The target is archaeal translation initiation factor 1A: MGKKKVISEEEIRDMVLPVANDVLGIALRLLGFDRVLVRCQDGHERLCRIRGKMKRRVWIREGDVVLVSPWDFQSDKRGDVIWRYTKGHADWLRKNGYLSIQ

The starting antibody Fv, numbered sequentially along each chain: VH: EVQLVESGGGVVQPGGSLRLSCVASGFTFSKNGLNWVRQAPGKGLEWVAFVYFNPEFKYYAESVRGRFTISRDDSKNTVFLQMDSLRPEDTAIYYCAKYKVYLIGGKISDPIYHWGQGTLVTVSS VL: QSALTQPASVSGSPGQSITISCTGTSSGVKLSNKVSWYRQHPGEAPKAIIFDVSKRPSGISNRFSGSKFGNTASLTISGLQAEDEADYYCAAPGSGATYLFGGGTKVTVL

In silico complex, binder last:
Amino acid sequence: MGKKKVISEEEIRDMVLPVANDVLGIALRLLGFDRVLVRCQDGHERLCRIRGKMKRRVWIREGDVVLVSPWDFQSDKRGDVIWRYTKGHADWLRKNGYLSIQ
Amino acid sequence: EVQLVESGGGVVQPGGSLRLSCVASGFTFSKNGLNWVRQAPGKGLEWVAFVYFNPEFKYYAESVRGRFTISRDDSKNTVFLQMDSLRPEDTAIYYCAKYKVYLIGGKISDPIYHWGQGTLVTVSS
Amino acid sequence: QSALTQPASVSGSPGQSITISCTGTSSGVKLSNKVSWYRQHPGEAPKAIIFDVSKRPSGISNRFSGSKFGNTASLTISGLQAEDEADYYCAAPGSGATYLFGGGTKVTVL
């Protein structure tokens, strides 16, 4: 069995997806002052900011799957958290091999 | 079918302003961002700006930073480009453009696949 | 100055193969594996013909192929035809959420 899993377009039509240099990651630790350390799929750990609407309406916890937009400056070390996936979407991403880090 | 329709181009004097619109359909607008890409007559492509699905995250080419503002109105499925302090070098066809995200076997790739017809902006005295 | 360097022009005769190069131009800009190639005929919007270095969108002829070695990507057009006469741009994400186009290559079919 060597077939790659094919995603149903219906399953992903309402999911926010990475573009450009965006990267999926796992929230490791909240550091106060709207900062979170994220282990990113590209192998970098980034100190990320939670900004705007996200910091008022979204509770990010250790283990959450998030979407990170790296900063222009120190892009391998810093970024913004721009989305938090629901457990259903996170489970789907992991099951389908789009998120392989723990 | 994804469709992107630009409007708002025209002729304006240096120092003037224009607002471009891009009306989008065929995809979930609230989950996607859009780009502006321009092309001066006889020249190459230049990326101008991008706004995420969350309008607080906006990015600009250095050549337009401080003069152009990208924005979106999800109730109208529209992205805007407010262009202030226009210069002759801003003369170009302005395209609205969307990444297409491919999810195949654990890989995510995203060419700019969908393009509008473009709207012409001419900045001249 | 484009951050991605392409030759200004490349020419070939019908039936031949041609290759267009695309190289990152500064030590701070590395050409990622998300390299795309765009073809633009006069008066038309660009069309993606290659993404992710070597993959073709649906409807793109297998005469177009892509590769990458180090900081240089290449687009090869085999079996050159008259309709391949166009401008070709490589492109890739820059830093952060930015996007970079090469300066473009005019392909002439002799």
């Amino acid at each position: 069995m060597g077939k790659k899993k094919v995603i149903s377009e219906e399953e992903i039509r309402d999911m926010v997806l990475p573009v450009a240099n965006d990267v999926l990651g796992i929230a490791l630790r909240l550091l106060g002052f709207d900062r979170v350390l994220v282990r990113c799929q590209d192998g970098h750990e980034r100190l990320c900011r939670i900004r705007g609407k996200m910091k008022r309406r979204v509770w990010i916890r250790e283990g959450d799957v998030v979407l990170v937009s790296p900063w222009d400056f120190q892009s391998d070390k810093r970024g913004d958290v721009i989305w938090r996936y629901t457990k259903g979407h996170a489970d789907w991403l992991r099951k389908n091999g789009y998120l392989s880090i723990q | 079918e994804v469709q992107l329709v630009e409007s708002g181009g025209g002729v304006v004097q240096p120092g003037g302003s224009l607002r471009l619109s891009c009306v989008a359909s065929g995809f979930t607008f609230s989950k996607n961002g859009l780009n502006w890409v321009r092309q001066a007559p006889g020249k190459g492509l230049e990326w101008v700006a991008f706004v995420y699905f969350n309008p607080e995250f906006k990015y600009y080419a250095e050549s337009v930073r401080g003069r152009f503002t990208i924005s979106r109105d999800d109730s109208k499925n529209t992205v805007f480009l407010q262009m202030d302090s226009l210069r002759p070098e801003d003369t170009a066809i302005y395209y609205c453009a969307k990444y297409k995200v491919y999810l195949i076997g654990g890989k995510i790739s995203d060419p700019i696949y969908h393009w509008g017809q473009g709207t012409l902006v001419t900045v001249s005295s | 100055q484009s951050a991605l360097t392409q030759p200004a022009s490349v020419s070939g005769s019908p039936g031949q193969s041609i290759t267009i190069s695309c190289t990152g131009t500064s030590s701070g800009v590395k050409l990622s594996n998300k390299v795309s190639w765009y073809r633009q005929h006069p008066g038309e919007a660009p069309k993606a013909i290659i993404f992710d270095v070597s993959k073709r969108p649906s409807g793109i002829s297998n005469r177009f192929s892509g590769s990458k070695f180090g900081n240089t990507a290449s687009l090869t057009i085999s079996g050159l035809q008259a309709e391949d006469e166009a401008d070709y741009y490589c492109a890739a994400p820059g830093s952060g959420a930015t996007y970079l186009f090469g300066g473009g290559t005019k392909v002439t079919v002799l």

Every structure and binding effect described here is a computer prediction, not a measurement.

## Design 1: heavy-chain Tyr52Ile

With heavy-chain Tyr52Ile, predicted binding is much weaker than for the starting antibody, our initial reference. This CDR-H2 tyrosine hydrogen-bonds to target Asp22 and Ser69 and rests against target Ile82. Isoleucine cannot form those hydrogen bonds, which may explain the loss, although the mutant cannot be placed reliably on the target.

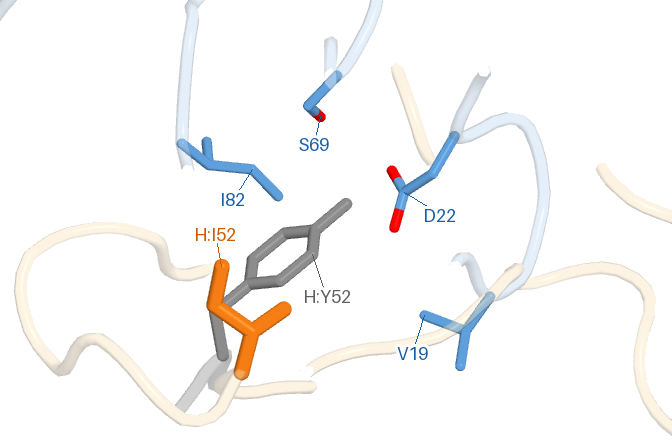
Heavy-chain Tyr52Ile overlaid on the reference pose, with the old side chain in gray, the new one in orange, and target Val19, Asp22, Ser69 and Ile82 in blue. In every panel, a dashed line is a polar contact in that particular model; a bond that most other predictions lack is treated as absent in the text.

## Design 2: heavy-chain Gly106Leu/light-chain Ser95Ile

Heavy-chain Gly106Leu/light-chain Ser95Ile is predicted to be very harmful. In the reference, the CDR-H3 glycine only grazes target Asn96, Gly97 and Tyr98, while the CDR-L3 serine sits against target Asp72. A greasy isoleucine may be a poor neighbor for that carboxylate, but the new complex is too uncertain to interpret, and either mutation could be responsible.

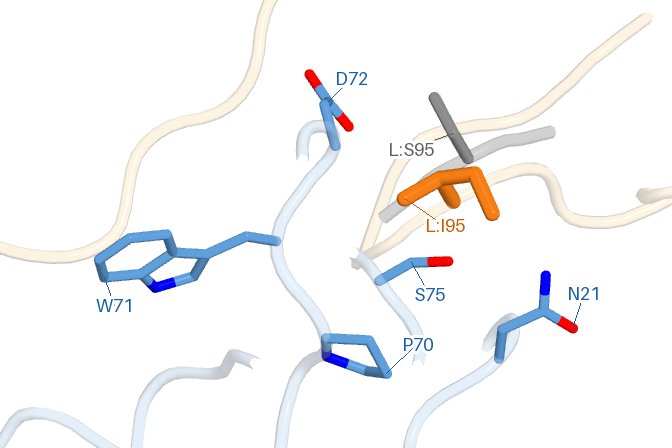
Light-chain Ser95Ile with target Asn21, Pro70, Trp71, Asp72 and Ser75.

## Design 3: heavy-chain Glu56Leu/Gly106Ser

Predicted binding is far weaker with heavy-chain Glu56Leu/Gly106Ser. The CDR-H2 glutamate lies against target Gly52 and hydrogen-bonds to the backbone of target Lys53, which a leucine side chain cannot do. That is a plausible cost, but no dependable binding mode emerges, and the serine replacing the peripheral glycine may also contribute.

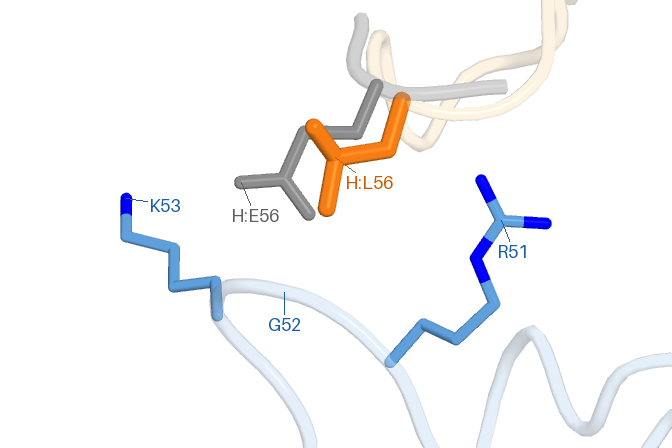
Heavy-chain Glu56Leu overlaid on the reference pose, beside target Arg51, Gly52 and Lys53.

## Design 4: heavy-chain Phe57Ile/light-chain Gly94Tyr

The combination heavy-chain Phe57Ile/light-chain Gly94Tyr is predicted to be harmful. The CDR-H2 phenylalanine covers target Asp80 and Ile82, whereas isoleucine reaches only Ile82. In the light chain, tyrosine preserves the glycine's backbone hydrogen bond to target Asn21. A broad ring may suit this target strand better than a short, branched side chain, though contacts also shift elsewhere and the two mutations cannot be separated.

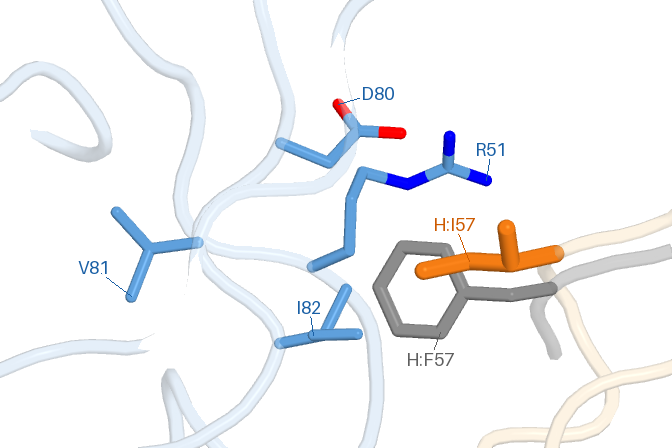
Heavy-chain Phe57Ile with target Arg51, Asp80, Val81 and Ile82.

## Design 5: light-chain Gly96Leu

Light-chain Gly96Leu makes predicted binding much weaker. The leucine meets target Trp71 and Asp72, but the glycine's backbone hydrogen bond to target Asn21 disappears. Glycine allows backbone shapes that other residues resist, so CDR-L3 may need it to make that bond. The added packing apparently does not compensate.

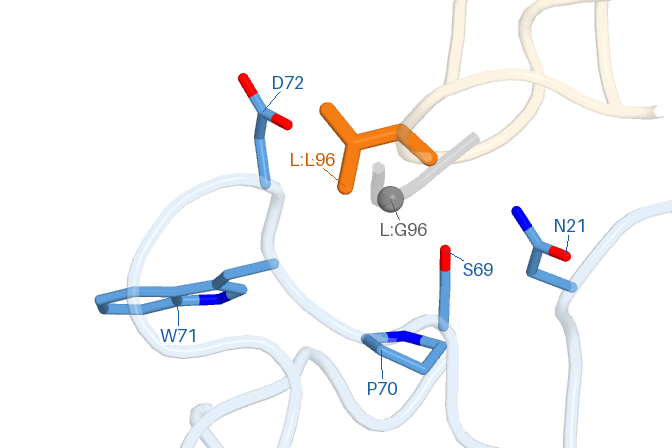
Light-chain Gly96Leu near target Asn21, Trp71 and Asp72.

## Design 6: heavy-chain Tyr52Arg/Leu103Phe

With heavy-chain Tyr52Arg/Leu103Phe, predicted binding is much stronger, and this design becomes the reference. Arginine keeps the tyrosine's hydrogen bond to target Ser69 and its contact with target Ile82, while turning the hydrogen bond to target Asp22 into a salt bridge.

In CDR-H3, phenylalanine occupies the leucine's hydrophobic patch of target Ile7, Ile12, Trp92 and Tyr98. It also reaches target Leu17 and adds a hydrogen bond between its backbone and that of target Ile7. Both charge pairing and fuller packing could help, and this design alone cannot divide the credit.

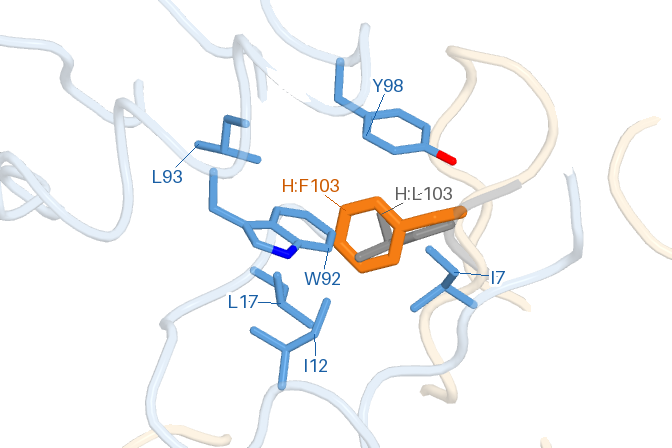
Heavy-chain Leu103Phe among target Ile7, Ile12, Leu17, Trp92, Leu93 and Tyr98.

## Design 7: heavy-chain Tyr59Gly

Against the new reference, heavy-chain Tyr59Gly is predicted to be very harmful. The tyrosine only brushes target Ser69 and glycine makes no lasting contact, so direct interactions explain little. Nearby, however, heavy-chain Phe50, Arg52 and Glu56 lose their packing against target Val19, Ile82 and Gly52, respectively, even as the glutamate gains a salt bridge to target Arg51. Removing the side chain entirely may unsettle CDR-H2.

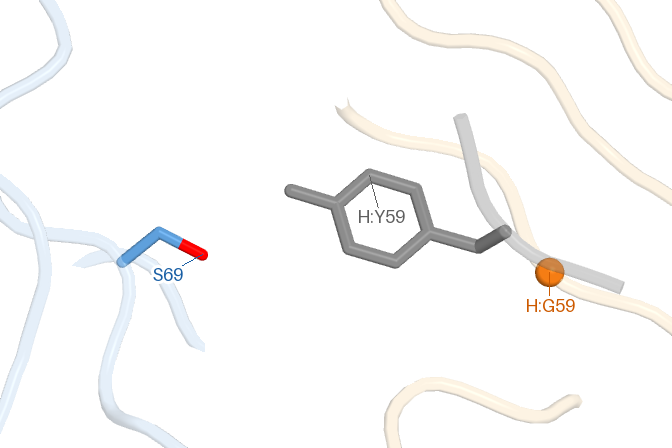
Heavy-chain Tyr59Gly beside target Ser69.

## Design 8: heavy-chain Asn32Asp

Heavy-chain Asn32Asp leaves predicted binding about the same and is not kept. The CDR-H1 asparagine is just within reach of target Glu9, and aspartate puts a second negative charge there. Any repulsion seems minor, perhaps because water screens charges at the edge of the interface.

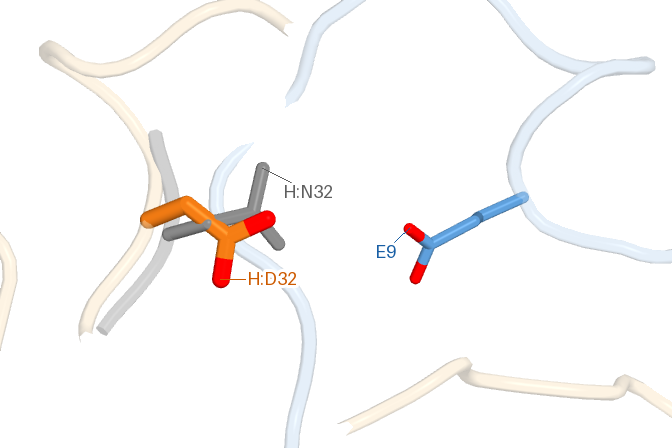
Heavy-chain Asn32Asp beside target Glu9.

## Design 9: heavy-chain Arg52Tyr/light-chain Ala97Ile

Predicted binding is far weaker for heavy-chain Arg52Tyr/light-chain Ala97Ile. Restoring tyrosine removes the charge that pairs with target Asp22, so the result fits an important role for the salt bridge. Yet the light-chain alanine, which hardly meets target Ala20, also becomes bulkier and could crowd its loop. Without a trustworthy structure for the mutant, both explanations stay open.

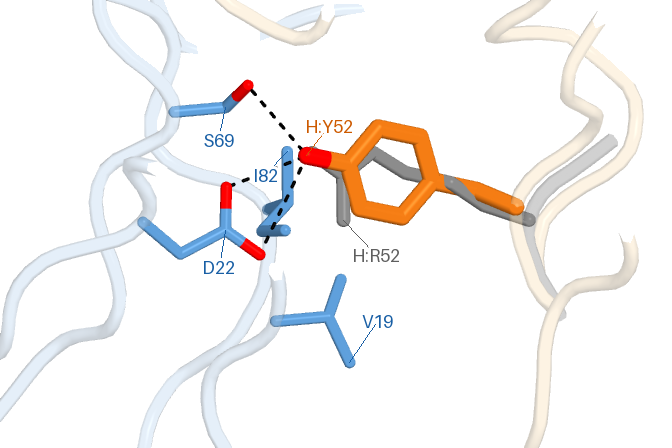
Heavy-chain Arg52Tyr with target Val19, Asp22, Ser69 and Ile82.

## Design 10: heavy-chain Gly105Glu

Heavy-chain Gly105Glu is predicted to be harmless but no improvement, so the reference stands. Glycine and glutamate both make only glancing contact with target Tyr98. This CDR-H3 position seems to have room for a charged side chain without offering it a partner.

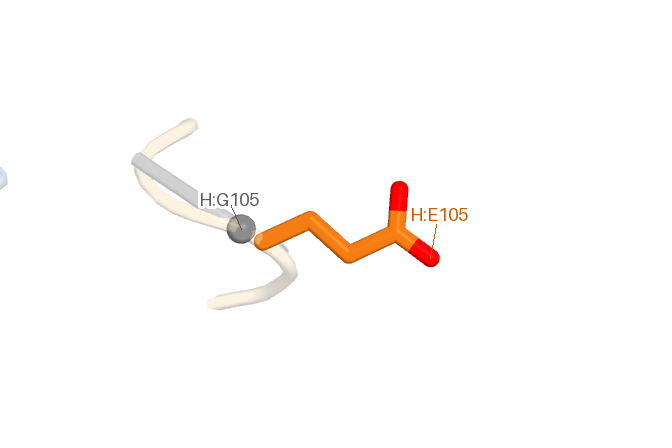
Heavy-chain Gly105Glu, with no target residue near enough to show.

## Design 11: heavy-chain Ile104Leu/light-chain Pro93Ala

Predicted binding hardly changes with heavy-chain Ile104Leu/light-chain Pro93Ala, and neither mutation is retained. The isoleucine's packing against target Val6 gives way to a faint leucine contact with target Tyr98, while heavy-chain Gly105 gains a backbone hydrogen bond to that tyrosine. Alanine rests on target Ala20 as proline does. These modest changes may be unimportant, or they may cancel.

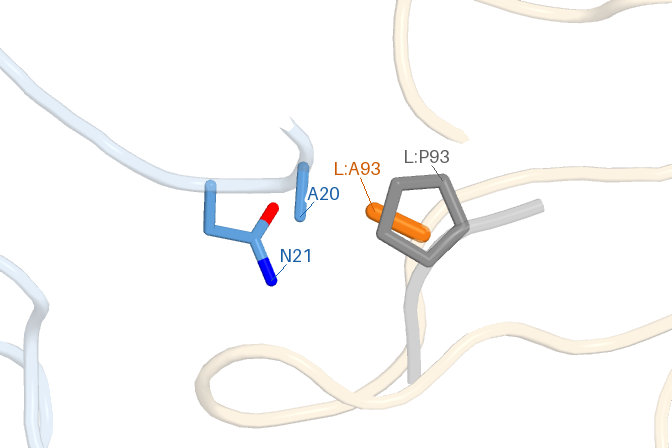
Light-chain Pro93Ala next to target Ala20 and Asn21.

## Design 12: heavy-chain Asp110Ser

Heavy-chain Asp110Ser is predicted to be helpful and joins the reference. Both side chains sit against target Val19, but serine lacks the aspartate's hydrogen bond to the backbone of target Ala20, so the contacts do not explain the gain. One possibility is that stripping water from a carboxylate beside a hydrophobic valine costs more than the bond repays. A small, neutral serine would ease that penalty.

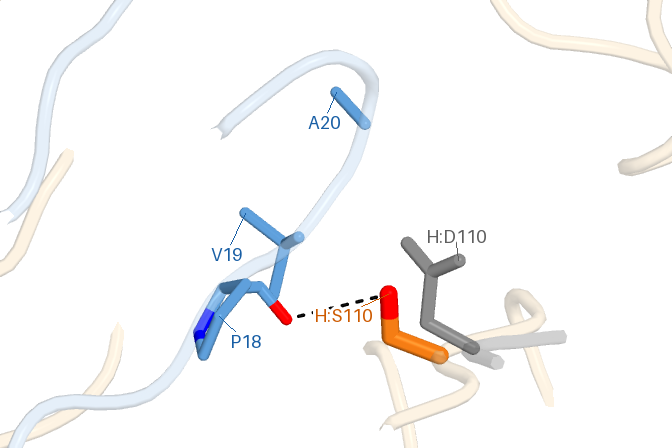
Heavy-chain Asp110Ser with target Pro18, Val19 and Ala20.

## Design 13: heavy-chain Gly106Glu/Lys107Arg

With heavy-chain Gly106Glu/Lys107Arg, predicted binding is about level with the updated reference, which stays in place. Glutamate, like the glycine before it, only skims the region around target Gly97, and arginine loses the lysine's slight contact with target Tyr98. Elsewhere, heavy-chain Lys100 gains packing against target Glu9 and Glu10, while heavy-chain Phe103 loses target Trp92. Such gains and losses may offset each other.

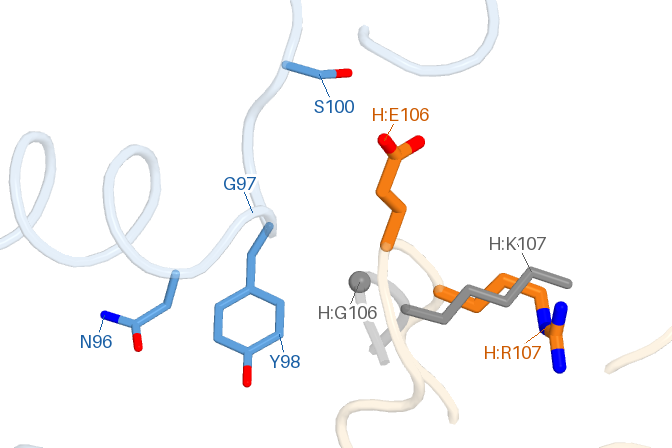
Heavy-chain Gly106Glu/Lys107Arg near target Asn96, Gly97, Tyr98 and Ser100.

## Design 14: heavy-chain Tyr59Thr/Phe103Leu

Heavy-chain Tyr59Thr/Phe103Leu is predicted to be roughly neutral and is not carried forward. Leucine covers the same target residues as phenylalanine in the current reference (Ile12, Leu17, Trp92 and Tyr98), adding contact with target Ile7 and a backbone hydrogen bond to target Tyr98. The ring therefore looks dispensable, which points toward arginine as the main contributor in design 6 without proving it.

Threonine loses the tyrosine's light touch on target Ser69, just as glycine does in design 7. Its apparent tolerance suggests that heavy-chain position 59 needs a side chain for structural support more than for contact.

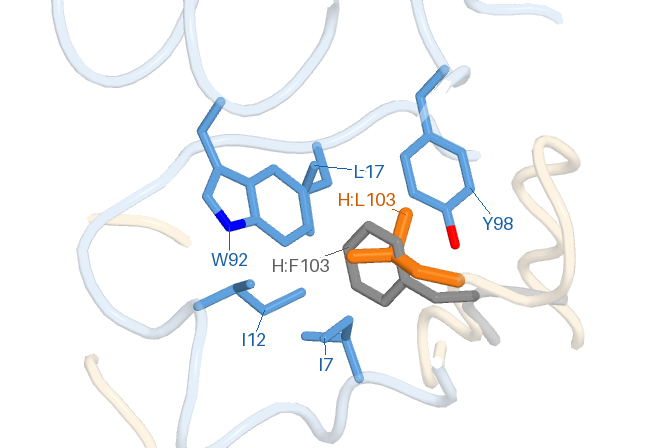
Heavy-chain Phe103Leu among target Ile7, Ile12, Leu17, Trp92 and Tyr98.

## Design 15: heavy-chain Thr28Asn/Gly106Leu

Predicted binding is essentially unchanged by heavy-chain Thr28Asn/Gly106Leu, so the reference holds. Both original residues make only marginal contact in the reference. Asparagine now hydrogen-bonds to target Asp14 and the backbone of target Arg13, and leucine lies against target Tyr98, Leu99 and Ser100, yet these additions bring no net predicted benefit.

Since the leucine is tolerated here, light-chain Ser95Ile becomes the likelier cause of the loss in design 2, although the surrounding sequence differs.

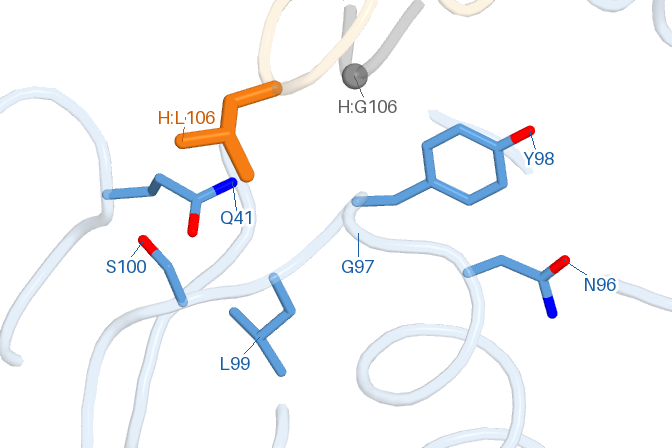
Heavy-chain Gly106Leu near target Gly97, Tyr98, Leu99 and Ser100.

## The final design

Design 12 is the best overall. It carries heavy-chain Tyr52Arg/Leu103Phe/Asp110Ser, its predicted binding is much stronger than the starting antibody's, and its interface is modelled with confidence.

Its sequence is: VH: EVQLVESGGGVVQPGGSLRLSCVASGFTFSKNGLNWVRQAPGKGLEWVAFVRFNPEFKYYAESVRGRFTISRDDSKNTVFLQMDSLRPEDTAIYYCAKYKVYFIGGKISSPIYHWGQGTLVTVSS VL: QSALTQPASVSGSPGQSITISCTGTSSGVKLSNKVSWYRQHPGEAPKAIIFDVSKRPSGISNRFSGSKFGNTASLTISGLQAEDEADYYCAAPGSGATYLFGGGTKVTVL

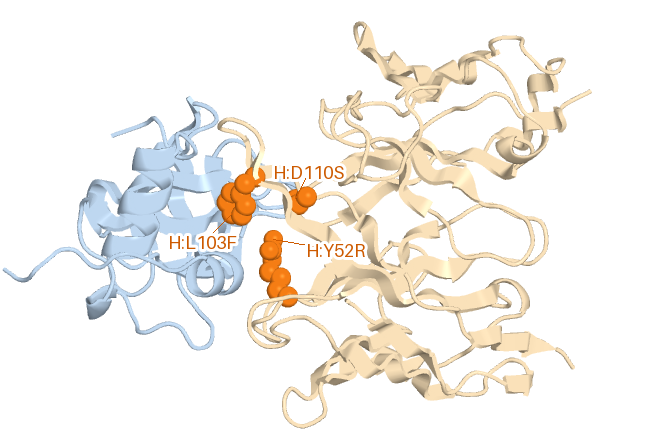
The whole final complex, with the target in pale blue, the antibody in pale orange, and side chains that differ from the start as orange spheres.

## What this target wants

The predictions favor arginine at heavy-chain position 52, where a long, positive side chain can pair with target Asp22 and hydrogen-bond to target Ser69. Around it, heavy-chain Phe50, Phe53 and Phe57 supply aromatic packing against target Val19, Trp83 and Ile82, respectively.

In CDR-H3, they favor a sizeable hydrophobic residue at heavy-chain position 103, facing target Ile12, Leu17, Trp92 and Tyr98. Either phenylalanine or leucine appears to serve. At heavy-chain position 110, beside target Val19, neutral serine is preferred to aspartate, the only gain traced to a single mutation. The light chain holds target Asn21 through backbone hydrogen bonds, and glycine is strongly preferred to leucine at light-chain position 96.

The predictions argue against isoleucine at heavy-chain position 52 and glycine at heavy-chain position 59. Paired mutations suggest, less firmly, keeping heavy-chain Glu56 and light-chain Ser95 polar, heavy-chain Phe57 aromatic, and the tip of CDR-L3 small. Heavy-chain positions 28, 32 and 104 to 107 can accept substitutions, but extra contacts at these edges do not by themselves bring stronger predicted binding.